# A helical minibinder against a bacterial MORN repeat variant

Target, a MORN repeat variant: MTESTEPYRHHHKDGSLWVVGQLRAGQADGYWEWFRKDGTQLRSGHFSKGVQVGEWTTYDKAGKVYKVTTIKKAAVPSGNPLTGAGLPR

Starting binder: NRELRRILRERRRASRRIERELRKIAASGSISTKFRELAVFFKMMQDFFNDFYANMNNSKEDIEDLGEILQMFKDLLSAIMDLKKEIAANQ

The predicted pose of the binder on its target:
Amino acid sequence: MTESTEPYRHHHKDGSLWVVGQLRAGQADGYWEWFRKDGTQLRSGHFSKGVQVGEWTTYDKAGKVYKVTTIKKAAVPSGNPLTGAGLPR
Amino acid sequence: NRELRRILRERRRASRRIERELRKIAASGSISTKFRELAVFFKMMQDFFNDFYANMNNSKEDIEDLGEILQMFKDLLSAIMDLKKEIAANQ
């Protein structure tokens, strides 16, 4: 059963689009797209339960696929990006 | 590579500042929808950066994109500081 997801969108201060994706239960989920300030697409891929999973694609400023990488570990949101911080822990 | 090292140092600095400011807002009890969105976005930015950096080829293109990612952290910090000002203005 696919639960409904909330659209998520965040803009830079100047109004240009920065990121578009979805949240499920307050966590990043599904397809996400990231943009440079000039409006070109930087990267896209999927999140599951707040972590990047699967293939992630990087685009050049002409919109061409520049590279594709595969996330090695998908199961644990352990990137310890908050060493010493613990946001809403 | 001097530019790469500069970007990495500034990203770490910005990330630590973001963490500190988010903790201050959380400790003040001002847990708004905006706060939660910024906190989630920060966690995503951290994971995004770590993956990008771990998989970059150190080409000129990758270093330029890493610079854009650094700017995203700086913009996030700016957005957090704006939220902090909004909270203070409502006191």

The site lay mainly across the target's strands, where Tyr8, Trp18, Trp34, Trp56 and Tyr66 offered aromatic surfaces among the positive charges of Arg36, Arg43 and Lys67. The 91-residue binder met it chiefly with helices 2 and 3. No experiments stood behind these structures or outcomes; all were computed predictions. Each candidate was made from, and compared with, the best design so far, called the incumbent.

## Helix 1 and the face of helix 2

The R23V and D82Y edits were predicted to spare affinity for the target. Binder Arg23, in helix 1, had hydrogen-bonded to the backbone of target Gly84, whereas valine made no steady contact. Position 82 in helix 3 made none in either form. The hydrogen bond seemed dispensable, and the starting design remained the incumbent.

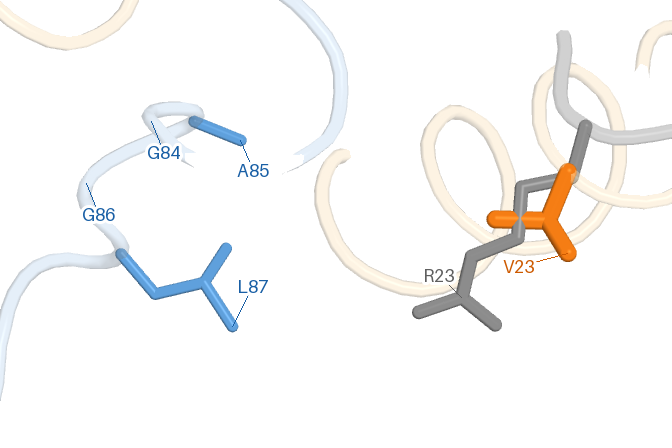
R23V near target Gly84 and Leu87, with the old side chain gray, the new one orange and target residues blue. In every panel, a dashed line is a polar contact in that particular model; some don't hold up in repeat predictions, and the text doesn't count them.

When it came to D47S and F48I, predicted binding got better. In helix 2, Asp47 had only grazed the target, but serine hydrogen-bonded to target Gln52. Binder Ile48 kept the packing on target Trp34 and Trp56, exchanged Leu42 and Arg43 for Phe47 and Gln52, and added a backbone hydrogen bond to Gln52. The smaller pair may have fitted more closely, and both edits were carried forward.

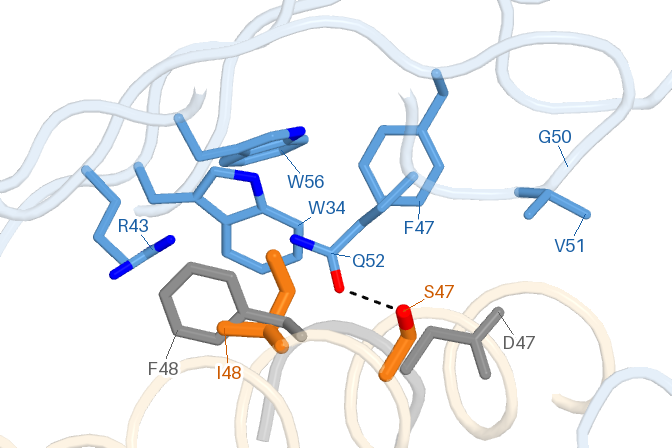
F48I and D47S beside target Trp34, Phe47, Gln52 and Trp56.

E19S with F41L was a probable impairment of binding, and a large one. Binder Glu19 had rested on target Pro88 and Arg89, and binder Phe41 on target Tyr8, His10, Trp18, Val19 and Trp34. The candidate could not be placed reliably, so no new contacts could explain the drop or assign it to either edit.

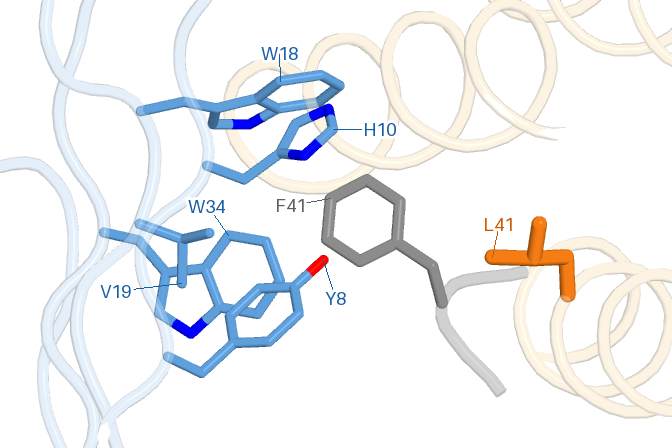
F41L, laid onto the earlier pose, among target Tyr8, His10, Trp18 and Trp34.

The E37R and A79D edits boosted predicted affinity. Neither position had held a steady contact before. Arg37 in helix 2 now formed a salt bridge with target Glu6, made backbone hydrogen bonds with Pro7 and Tyr8, and lay against Tyr8. Asp79 in helix 3 hydrogen-bonded to target His10 and paired with Lys13. Complementary charges plausibly extended the interface, and both edits entered the incumbent.

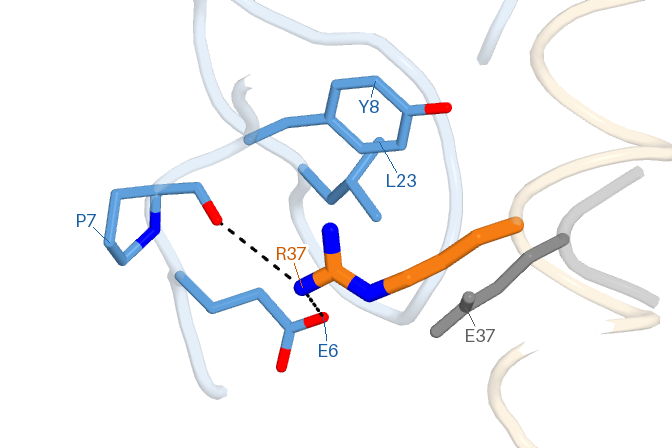
E37R beside target Glu6, Pro7 and Tyr8.

With R37V and N55L, modelled binding got worse. Binder Val37 still touched target Tyr8 but lost arginine's salt bridge and hydrogen bonds. Binder Leu55 leaned on target Tyr66 and Lys67, giving up asparagine's contact with Thr69 and backbone hydrogen bond to Lys67. Lost polar bonds were a likely cause, although the whole pose also shifted.

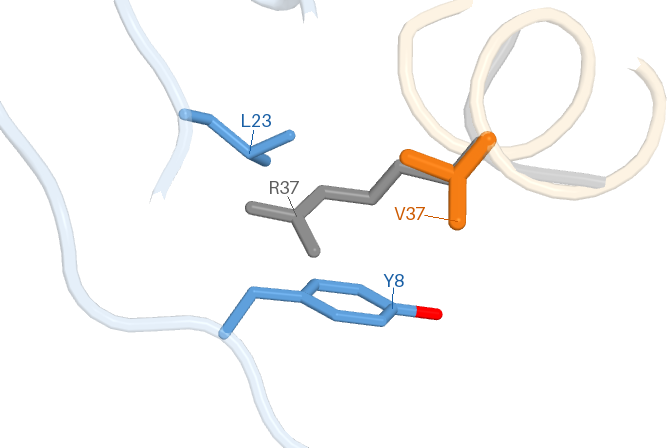
R37V near target Tyr8 and Leu23, with the old binder laid onto the new pose.

## Helices 2 and 3 across the strands

D65I was a probable improvement in binding, and a large one. In helix 3, Asp65 had formed a salt bridge with target Arg36 and touched Leu42; isoleucine instead packed against target Thr58 and Tyr66. Binder Glu68 took over the bridge, and binder Phe52 also reached target Thr58. This single edit apparently added nonpolar packing while leaving the arginine a partner, and it was carried forward.

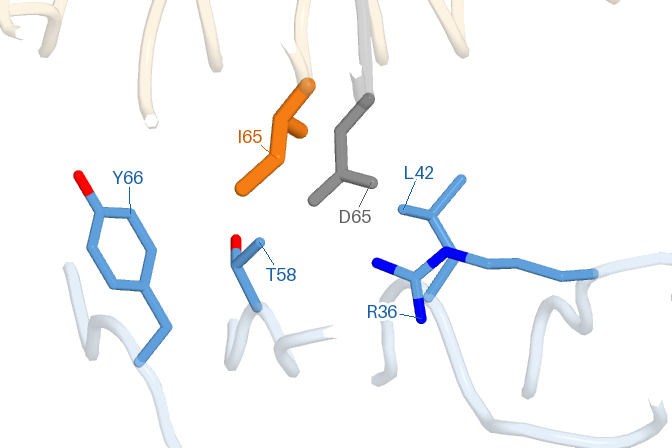
D65I among target Arg36, Leu42, Thr58 and Tyr66.

The M44F and D62M edits severely compromised predicted affinity. Binder Phe44 kept methionine's contacts with target Ala28, Trp32, Trp34 and Phe47 and added Leu23, while binder Phe41 lost target Tyr8. Binder Met62 touched target Tyr66 and Lys67 without aspartate's hydrogen bond and salt bridge. Crowding by the rigid ring, loss of those polar bonds, or both could have been responsible.

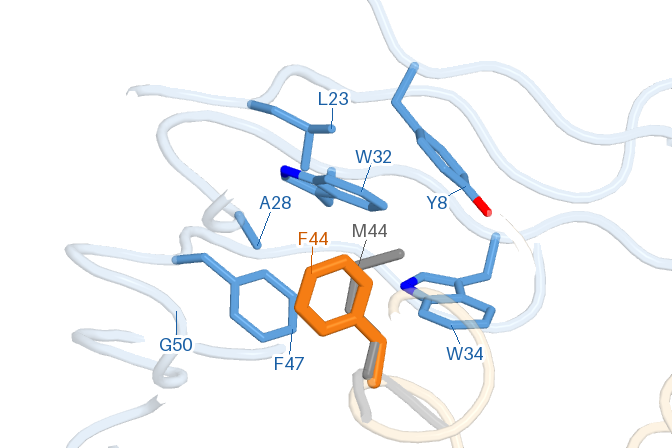
M44F among target Leu23, Ala28, Trp32, Trp34 and Phe47.

As for F52Y and I80V, predicted binding stayed about where it was, and neither was kept. Binder Tyr52 retained the ring's contacts with target Arg43 and Thr58 and added Lys67, while binder Phe41 slipped off target Tyr8. Position 80 in helix 3 had no lasting contact either way.

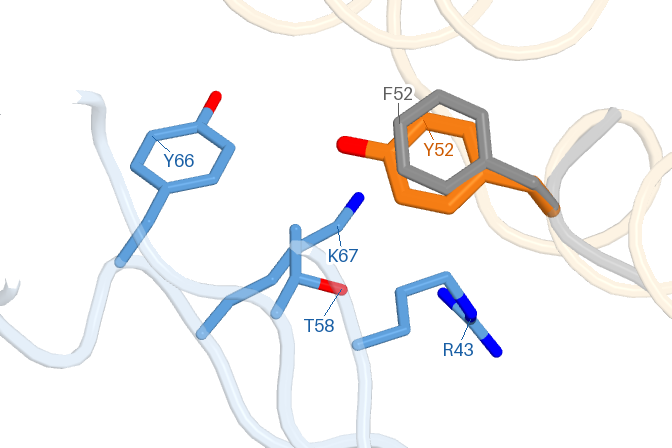
F52Y beside target Arg43, Thr58 and Lys67.

L38I with E68H was a probable impairment of binding. Binder Leu38 had only brushed target His10, and isoleucine held no contact. Binder His68 still lay against target Arg36 but lacked glutamate's salt bridges to Arg36 and Lys61. The missing negative charge seemed the likelier cause, even though binder Asp75 gained a bridge to target Lys37.

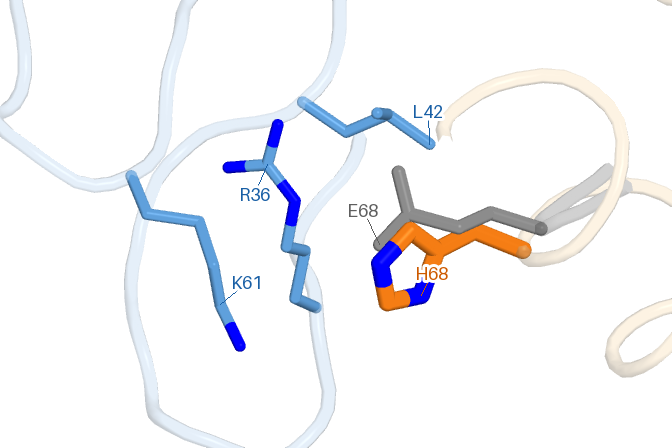
E68H beside target Arg36, Leu42 and Lys61.

The L38H and K43D edits were predicted to spare affinity. In helix 2, His38 met target His10 more fully than leucine had, while position 43 remained uninvolved. Binder Phe41 lost target Tyr8, and binder Ile48 lost its backbone bond to target Gln52. Gain and losses may have cancelled, and the incumbent stood.

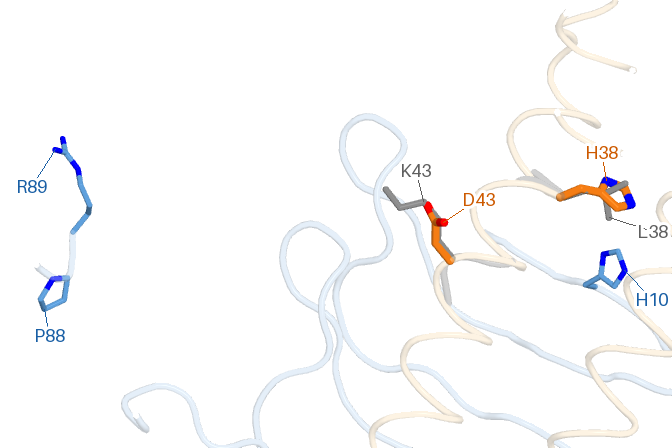
K43D and L38H with target His10, Pro88 and Arg89.

When it came to E61Q, modelled binding hardly moved. Glu61 in helix 3 had sat near the like charge of target Asp60. Glutamine removed that pairing and kept the packing on target Tyr66, suggesting that the repulsion had cost little. The edit was not retained.

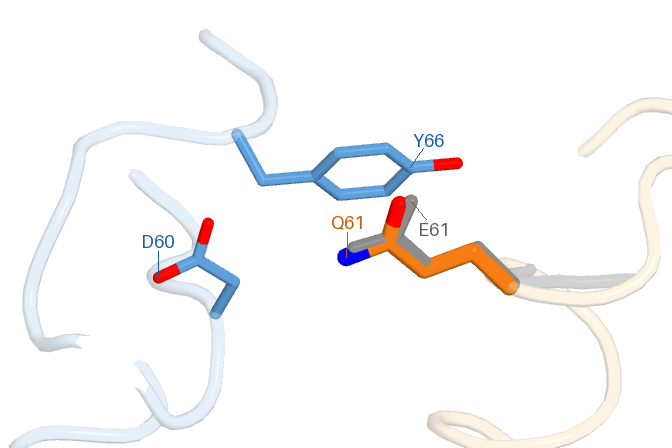
E61Q near target Asp60 and Tyr66.

## Helix 2 and the adjoining loop

F41R with F52S was a probable wash for binding. Binder Arg41 kept target Trp18 and Trp34, lost Tyr8 and Val19, and hydrogen-bonded to His10. Binder Ser52 replaced ring packing on target Arg43 and Thr58 with a hydrogen bond to Arg43. Polar bonds perhaps compensated for the missing rings, and the incumbent was unchanged.

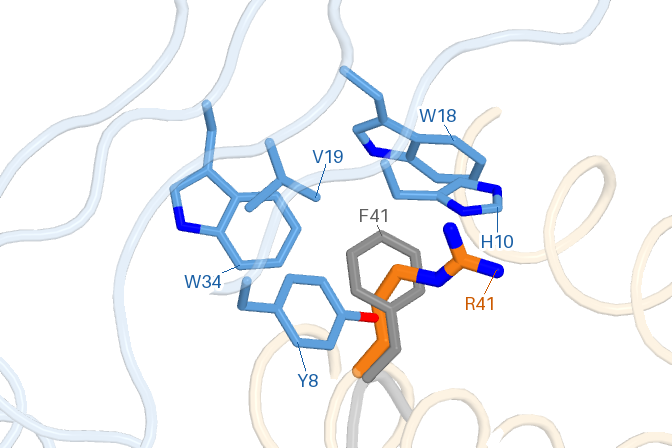
F41R among target His10, Trp18 and Trp34.

The S47T and I48Y edits compromised predicted affinity. Binder Thr47 touched target Gln52 without serine's hydrogen bond. Binder Tyr48 lay against target Arg43, giving up Trp34, Trp56 and the backbone bond to Gln52. Together with the earlier Phe48, this suggested that a large ring suited the position less than isoleucine, although position 47 changed in both comparisons.

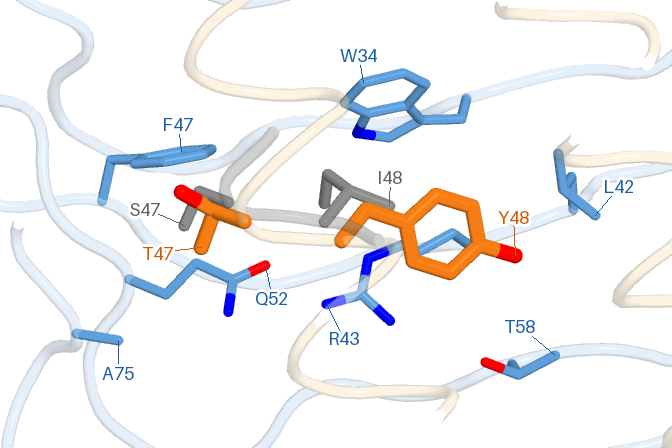
I48Y and S47T near target Trp34, Arg43 and Gln52.

With S59L and E61D, expected binding stayed roughly level. Leu59 in the binder's loop lost serine's hydrogen bond to target Tyr66, while binder Asp61 touched that ring as glutamate had. The loop's bond appeared to matter little, and neither edit was kept.

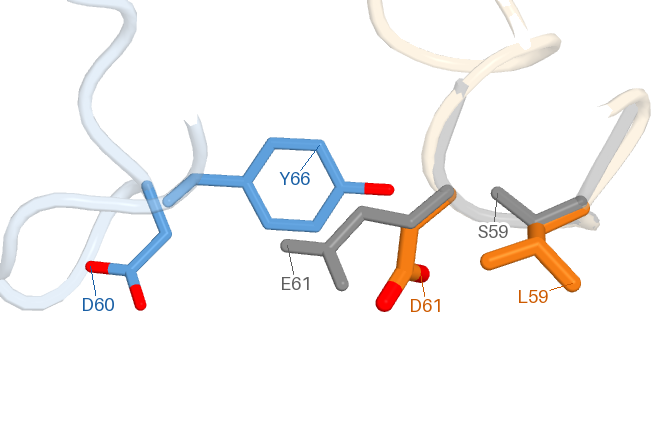
E61D and S59L near target Asp60 and Tyr66.

F41Q with D51E was a probable improvement in binding. Binder Gln41 left target Trp18 and Val19 but hydrogen-bonded to Tyr8 and packed against Tyr8, His10 and Trp34. Binder Glu51 kept the salt bridge to target Arg43 and the packing on Gln52 and Ile71, adding a hydrogen bond to Gln52, perhaps through its longer reach. Binder Met72 and Leu76 also gained target Trp34 and Trp18, respectively. Neither edit could be credited alone, and both were carried forward.

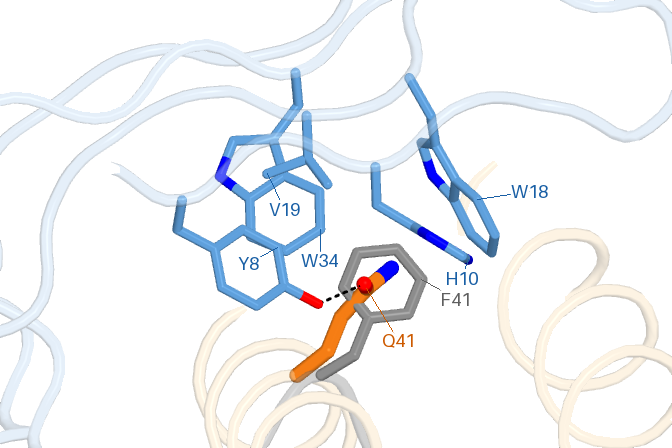
F41Q among target Tyr8, His10, Trp18 and Trp34.

The F52Y edit, now alone, was predicted to spare affinity. Binder Tyr52 again added target Lys67 to the existing contacts with Arg43 and Thr58. The hydroxyl seemed to offer no net benefit, and the incumbent kept phenylalanine.

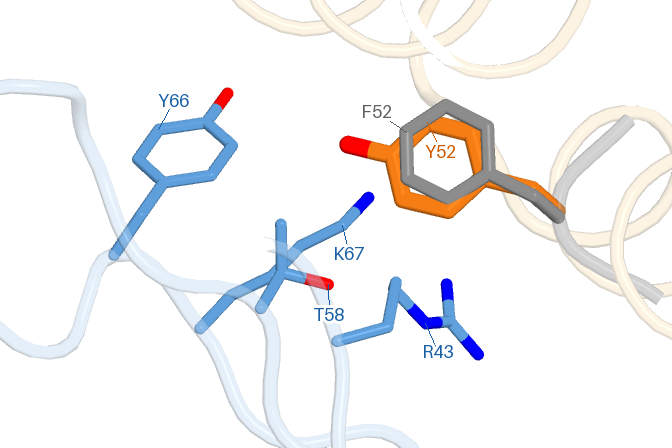
F52Y beside target Arg43, Thr58, Tyr66 and Lys67.

## The whole interface

The best design carried E37R, F41Q, D47S, F48I, D51E, D65I and A79D. It was predicted to bind far better than the start, with a confidently modelled interface.

Its sequence: NRELRRILRERRRASRRIERELRKIAASGSISTKFRRLAVQFKMMQSIFNEFYANMNNSKEDIEILGEILQMFKDLLSDIMDLKKEIAANQ

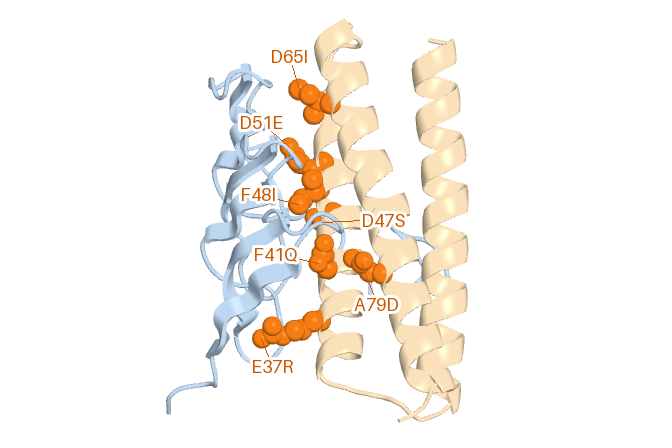
The final complex, with the target pale blue, the binder pale orange and side chains that differ from the start as orange spheres.

The predictions favored nonpolar packing on the strands, most clearly binder Ile65 against target Thr58 and Tyr66, the only gain traced to a single edit. Binder Met44, Ile48 and Met72 covered the target's tryptophans. Around them, the favored designs matched charges, pairing binder Arg37, Glu51, Asp62, Glu68 and Asp79 with target Glu6, Arg43, Lys67, Arg36 and Lys13, respectively. Binder Gln41 and Ser47 supplied neutral hydrogen-bonding partners for target Tyr8 and Gln52, while binder positions 52, 59 and 61 tolerated the changes tried.

On the less direct evidence of paired edits, the predictions favored avoiding large rings at binder positions 44 and 48, loss of charge at 37, 62 and 68, and the combination of Ser19 with Leu41.